Interviewer: The target is an FHA domain-containing protein from Planctomycetota.

Target sequence: MIRITLLENDREVPREFPADVVTVGRSSENALEIKESSISRLHCEIAFVGGKAMLINHAKTNGTLVNGKLVGEAMLKAGDEILIGRVKLRFDGASEGAVPPAVGKGGAGGSGTRKKALHRRRRD

Starting minibinder: NQRQQQLEEAKTELIISAMRAYRKLREKAKKEFFEKYFREKGIPYDENNKEANKEWRKKIKKLFKEFKKEVEELLEELKKAFQ

Here is the predicted structure of the unmutated complex.
């Protein structure tokens, strides 16, 4: 469950997404479609991974600001303000429990620490 | 509690590092997808093409699912290390 509020002209339009990723942009293929010329067709996305909410910017021209700071990626906390073009959003929070019931697949078995191509070998 | 806060900080660092790697992988995959798509269709390259972007979005959904699984496995290993 990802919760986002669209802030328009003194109005708040809360939205809830029963998913672990929400794409945001001008295209109708986004989970949150915003018909606004100042944003990209796929502008950013919000993902819930490992109990944390993350924003990933995909816009090249206008960028994505989180609490007034331009980001390529950012950890989100409830109440964070997101500005994309002229559109303002508020991140209201994310939680587990809205995922489809068919997510019971077993994980990789290995006894040691395993990292694949998506991550650096270690953290510090 | 100090120990719980240290674990949460380690999780945050791991996720941030993983997201940076995923962003780079996704940018590379996007370039390769669009170059192949327009080459195979024999039409002019247009990054805003609606059908190309629709197919690309299907591909990135799968890419994200694999990324999420790997991150969650790494986080479980991290949690065990703090026990």
């Amino acid at each position: 469950m990802i919760r986002i509020t669209l802030l328009e002209n003194d109005r708040e339009v809360p939205r809830e997404f029963p998913a672990d990723v929400v794409t945001v942009g001008r295209s109708s293929e986004n989970a949150l479609e915003i018909k606004e010329s100042s944003i990209s067709r796929l502008h950013c996305e919000i993902a819930f991974v490992g109990g944390k909410a993350m924003l990933i910017n995909h816009a090249k021209t206008n960028g994505t600001l989180v609490n007034g700071k331009l980001v390529g990626e950012a950890m989100l906390k409830a109440g964070d303000e997101i500005l994309i073009g002229r559109v303002k959003l508020r991140f209201d929070g994310a939680s587990e429990g809205a995922v489809p019931p068919a997510v019971g697949k077993g994980g990789a078995g290995g006894s040691g620490t395993r990292k694949k191509a998506l991550h650096r070998r270690r953290r510090d | 509690n100090q120990r719980q806060q240290q674990l949460e900080e380690a999780k945050t660092e791991l996720i941030i590092s993983a997201m940076r790697a995923y962003r780079k992988l996704r940018e590379k995959a996007k370039k390769e997808f669009f170059e192949k798509y327009f080459r195979e269709k024999g039409i002019p390259y247009d990054e805003n093409n609606k059908e190309a972007n629709k197919e690309w979005r299907k591909k990135i959904k799968k890419l994200f699912k694999e990324f999420k699984k790997e991150v969650e496995e790494l986080l479980e290993e991290l949690k065990k290390a703090f026990q």

Every structure and outcome discussed here is a model's prediction rather than an experimental measurement.

I'm worried the binder mutation K54R might wreck binding. Should I be?

Designer: No, it is predicted to leave binding about the same. K54, on the binder's second helix, only grazes the target's loop residue E29. Arginine forms a salt bridge with it and the pose shifts, but the new pairing brings no clear benefit. The starting design remains the parent, the best so far, on which each variant is built.

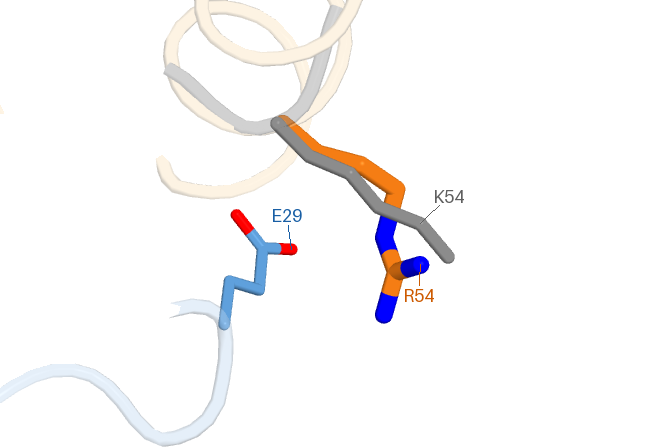
Binder mutation K54R, with the old binder overlaid on the new pose, shows the old side chain in gray, the new in orange and target E29 in blue. Dashes in these pictures mark polar contacts in a single prediction; only those that persist from model to model count as bonds in the text.

Interviewer: How is binding affected by the opposite charge there, K54E?

Designer: Hardly at all, in the prediction. Glutamate makes no lasting contact with the target. As the pose shifts, binder R26 loses its hydrogen bond to target H58, and binder E72 approaches the similarly charged target E96. We keep the parent.

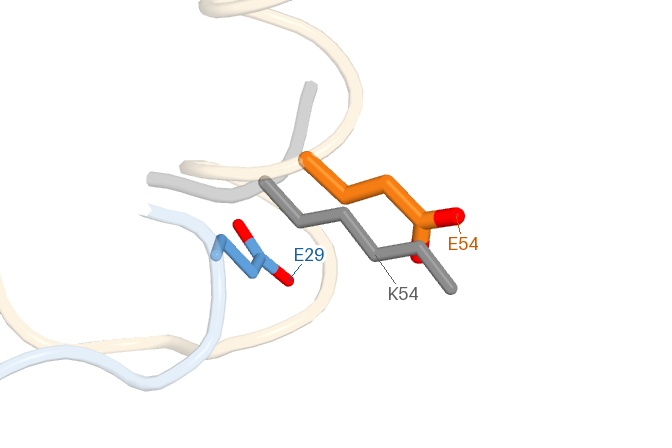
Binder mutation K54E is shown with target E29.

Interviewer: Characterise the effect of S17L on binding.

Designer: Neutral: predicted binding is essentially unaltered. Neither serine nor leucine at this first-helix position holds a target contact, so the extra hydrophobic surface has no steady partner. The binder moves and its E8 loses a salt bridge to target K52, at no evident cost. Serine stays.

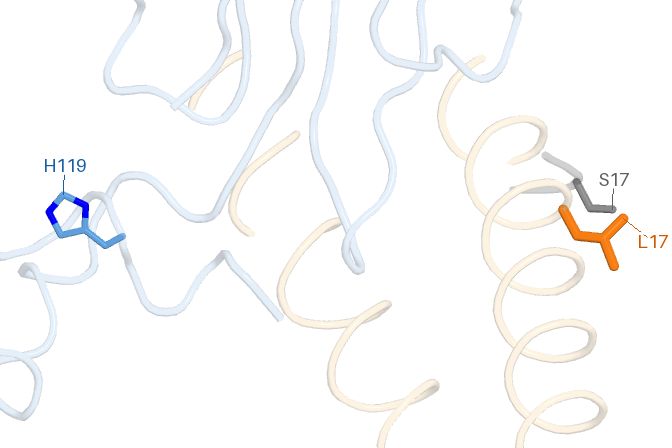
Binder mutation S17L is shown with target H119.

Interviewer: In short, what is the expected effect of E13H?

Designer: It is expected to have little effect. The mutation removes a negative charge from the first helix and the pose shifts, but neither side chain consistently engages the target. The parent is unchanged.

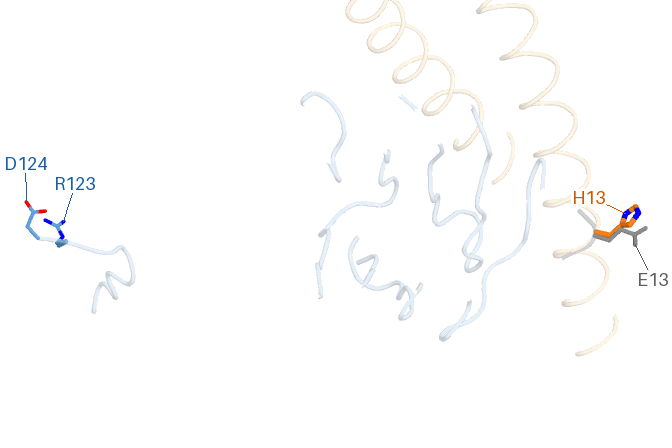
Binder mutation E13H is shown with target R123 and D124.

Interviewer: Should I worry about K54I?

Designer: No, modelled binding stays about level. Isoleucine brushes target E29 just as lightly as lysine does. Positive, negative and hydrophobic side chains all fare alike here, which suggests that this position contributes little. We keep lysine.

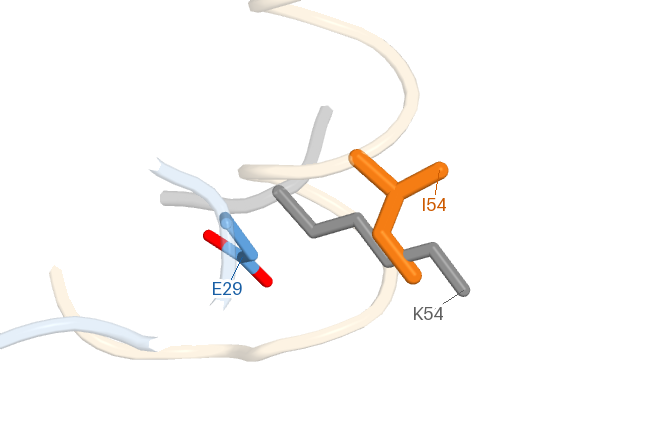
Binder mutation K54I is shown with target E29.

Interviewer: How does binding respond to E70H?

Designer: It doesn't, really, according to the prediction. This second-helix position has no stable target contact as glutamate or histidine, so there is probably little to gain or lose. The parent stands.

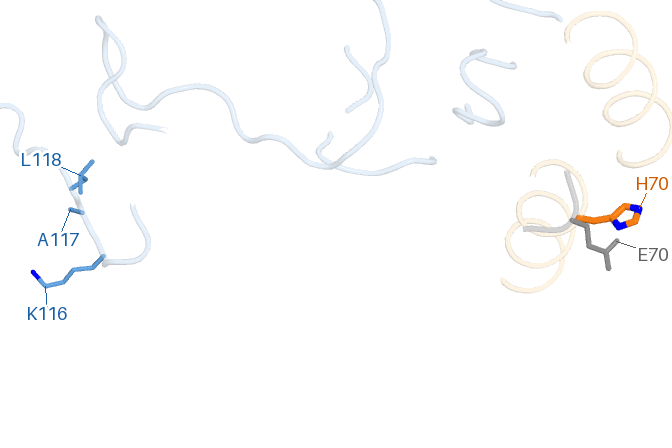
Binder mutation E70H is shown with target K116, A117 and L118.

Interviewer: How would you characterise F64W?

Designer: Favourable: predicted binding improves. Phenylalanine on the second helix rests against V21, A47 and V49, a hydrophobic patch on the target's strands. Tryptophan keeps those contacts, and also packs against and hydrogen-bonds to target D20. Its larger ring and its NH donor plausibly suit a nonpolar patch with an acidic edge.

The pose shifts too. Binder K68 gains a salt bridge to target E96, although binder E72 also nears that negative charge. Binder Y22 leaves target I56, and binder R26 loses its contacts with target H58. This variant becomes the parent.

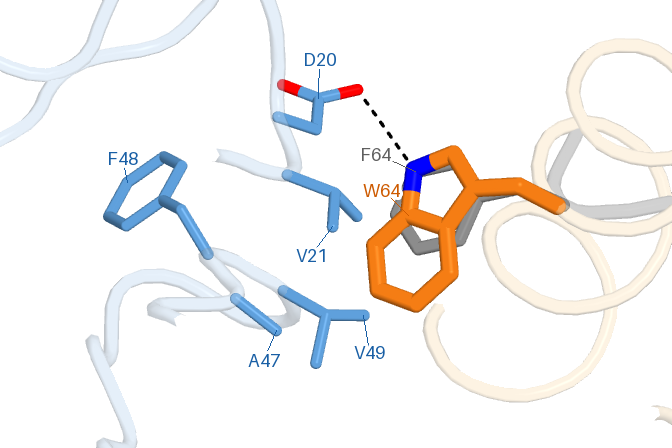
Binder mutation F64W is shown with target D20, V21, A47, F48 and V49, the old binder overlaid on the new pose.

Interviewer: Briefly, what should I expect from R20Q?

Designer: It is expected to diminish binding. R20, on the first helix, forms a salt bridge with target E73. Glutamine still touches that glutamate and hydrogen-bonds to it, but a neutral amide apparently cannot replace the charge attraction. Arginine stays.

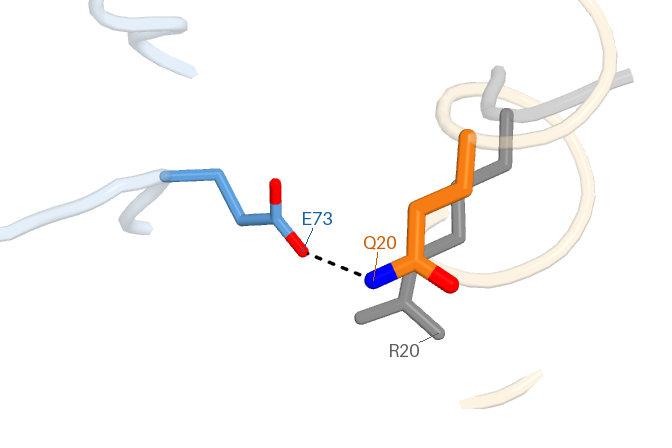
Binder mutation R20Q is shown with target E73.

Interviewer: I'm concerned K68H could hurt binding. Is that warranted?

Designer: Yes, binding is predicted to worsen. This second-helix lysine lies against target D20 and V49 and forms salt bridges with target D20 and E96. Histidine, shorter and mostly uncharged, keeps the V49 contact and hydrogen-bonds to the backbone of target F48, but makes neither bridge.

In the shifted pose, binder R26 meets target H58 and binder E72 hydrogen-bonds to the backbone of target G50. Those gains seem not to repay the lost charge pairing, so we keep K68.

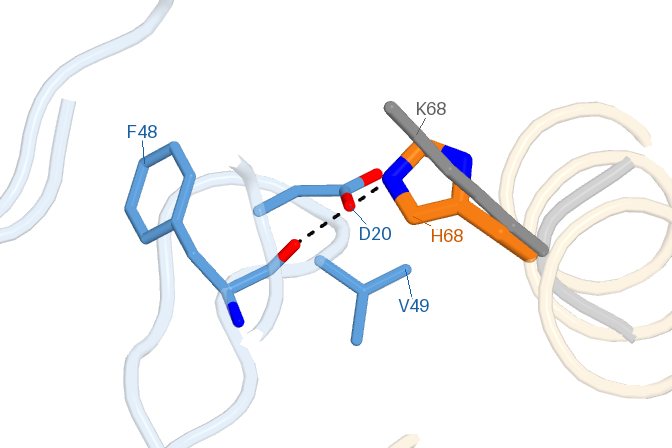
Binder mutation K68H is shown with target D20, F48 and V49, the old binder overlaid on the new pose.

Interviewer: And how is binding affected by K68G?

Designer: Very negatively: the prediction is far worse than the parent's. Glycine removes both the charge that pairs with target D20 and E96 and the carbon chain that covers target V49, and it may also loosen the helix. Those are inferences, since this variant cannot be placed reliably on the target. It is not carried forward.

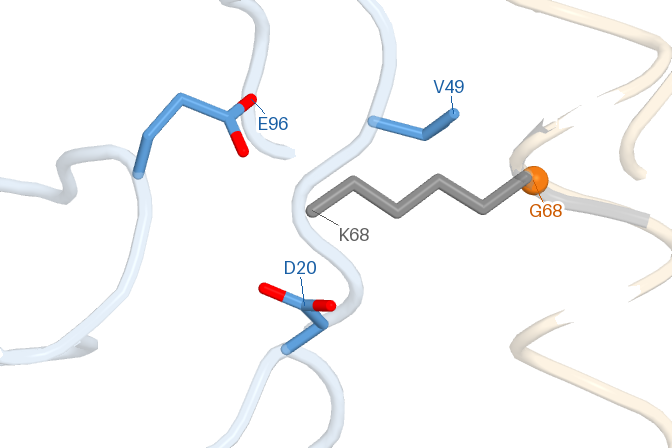
Binder mutation K68G is shown with target D20, V49 and E96, the variant overlaid on the parent's pose.

Interviewer: Describe the effect of I16V.

Designer: Unfavourable: computed binding suffers. I16, on the first helix, sits against target M75, whereas valine, one carbon smaller, scarcely reaches it. Looser hydrophobic packing is a likely cause, though binder K68 also loses its bridge to target E96. Isoleucine stays.

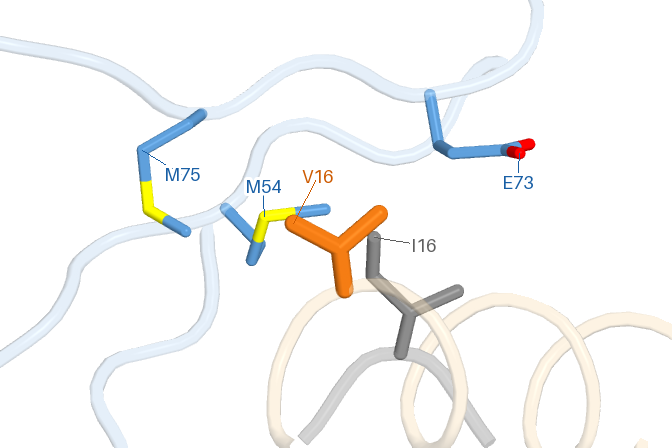
Binder mutation I16V is shown with target M54, E73 and M75.

Interviewer: What is the short answer on R26Q?

Designer: No real change in binding is expected. This first-helix position trades a salt bridge with target E45 for a hydrogen bond, so its charge looks more dispensable than that of binder R20. The pose shifts, and target E96 loses both its bridge to binder K68 and its proximity to binder E72, effects that may offset each other. We keep the parent.

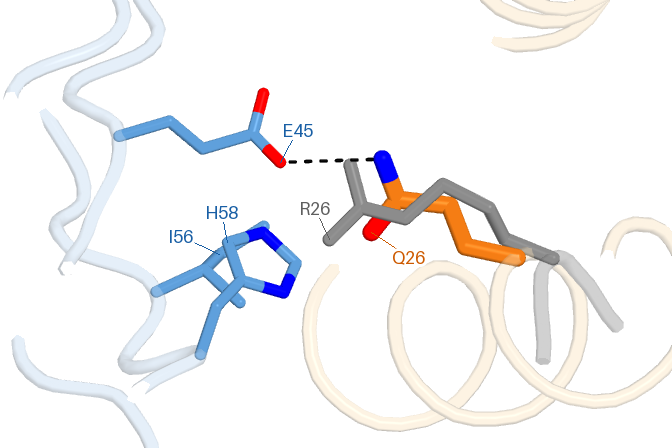
Binder mutation R26Q is shown with target E45, I56 and H58, the old binder overlaid on the new pose.

Interviewer: Should I be worried that T12N might spoil binding?

Designer: No, it is predicted to enhance it. Threonine on the first helix contacts target M75. Asparagine retains that contact and adds packing and a hydrogen bond with target K52, whose amino group is a natural partner for an amide oxygen. Binder K11 also settles against target K52, and binder I16 against target M54, so the gain may reflect a closer fit along this stretch. The new parent carries T12N and F64W.

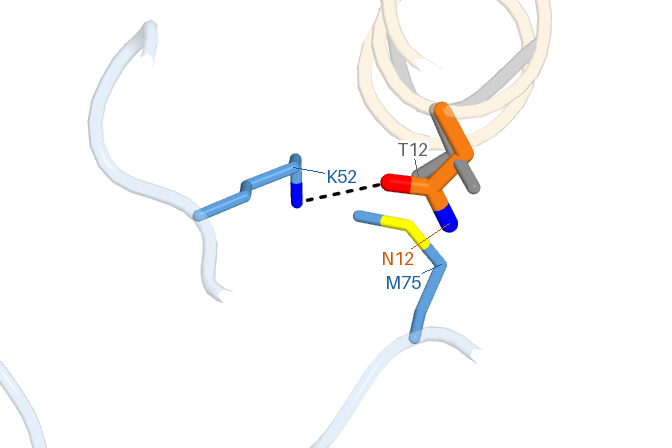
Binder mutation T12N is shown with target K52 and M75, the old binder overlaid on the new pose.

Interviewer: How is binding affected by R57K?

Designer: Positively, in the prediction. Arginine and lysine at this second-helix position both form a salt bridge with target E29. The pose shifts, but the contacts do not reveal why lysine fares better. R57K joins the parent.

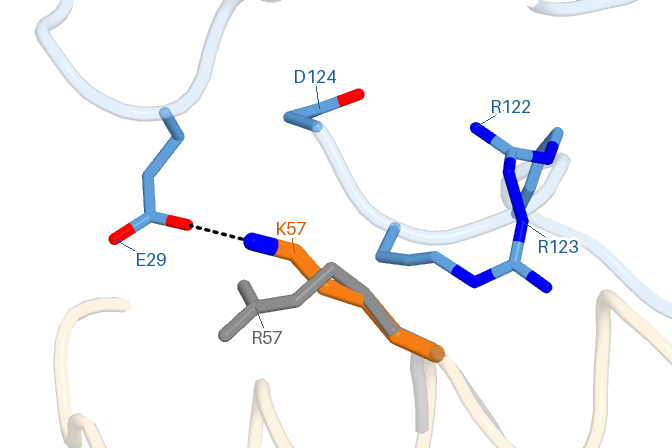
Binder mutation R57K is shown with target E29, R122, R123 and D124, the old binder overlaid on the new pose.

Interviewer: Characterise what K30Q does to binding.

Designer: It is unfavourable: modelled binding weakens. K30, on the first helix, has no persistent target contact, and glutamine only skims target L42, so the local contacts don't explain it.

Elsewhere, the pose changes. Binder K11 and N12 stop packing against target K52, and binder M19 exchanges target A47 for I56. Binder I15 gains contact with target M54, and binder E47 with target R41. That rearrangement may be a poor trade. Lysine stays.

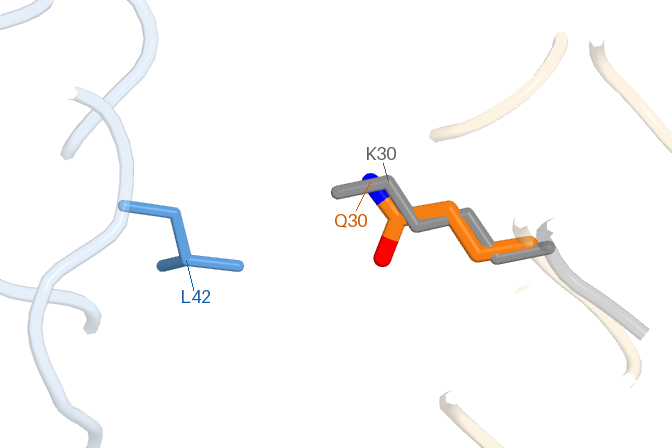
Binder mutation K30Q is shown with target L42, the old binder overlaid on the new pose.

Interviewer: What is the expected effect of L25E?

Designer: Binding is expected to stay much the same. Neither residue at this first-helix position keeps hold of the target. The pose shifts and binder M19 loses contact with target A47, with no clear penalty. The parent is retained.

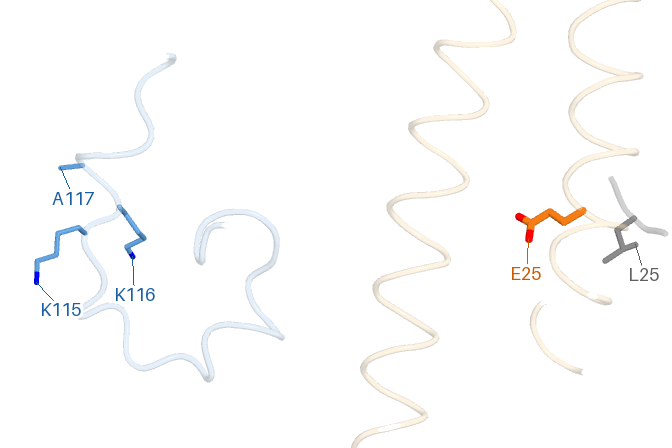
Binder mutation L25E is shown with target K115, K116 and A117.

Interviewer: Which design comes out best overall?

Designer: The one carrying T12N, R57K and F64W. Its predicted binding is far better than the starting design's, and its interface is modelled with confidence.

Final sequence: NQRQQQLEEAKNELIISAMRAYRKLREKAKKEFFEKYFREKGIPYDENNKEANKEWKKKIKKLWKEFKKEVEELLEELKKAFQ

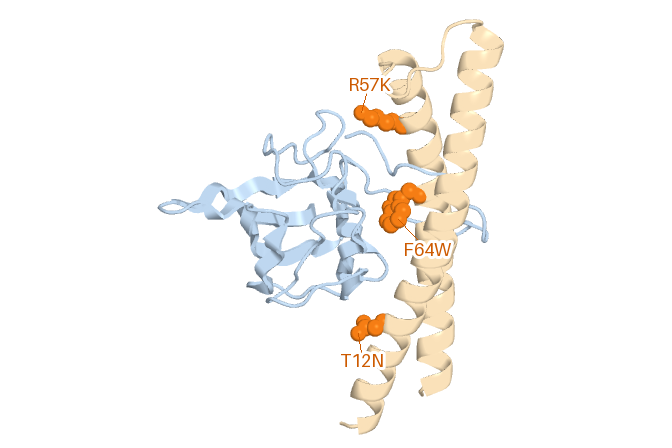
The final complex shows the target in pale blue and the binder in pale orange, with the side chains from T12N, R57K and F64W as orange spheres.

Interviewer: So what does this target want from a binder?

Designer: The predictions favour two helices covering its hydrophobic strand surface, with polar partners around it. On the first helix, binder I15, I16 and M19 cover target A47, V49, M54 and M75, and position 16 does better with isoleucine than valine. Asparagine at binder position 12 supplies a hydrogen bond to target K52. On the second helix, binder W64 spans target V21 and V49 while bonding to D20, and binder V71 and L75 extend the packing over target V49 and G50.

They also favour positive side chains facing particular target acids: binder R20 at E73, binder K68 at D20, and lysine over arginine at binder position 57, opposite E29. Not every salt bridge pays, as adding one at binder position 54 or removing one at 26 changes little.

The predictions argue against shrinking binder I16, swapping R20 or K30 for glutamine, and replacing K68 with histidine or, above all, glycine. They tolerate the mutations tried at binder positions 13, 17, 25 and 70, which lack steady target contacts, though K30 shows that such a position can still matter.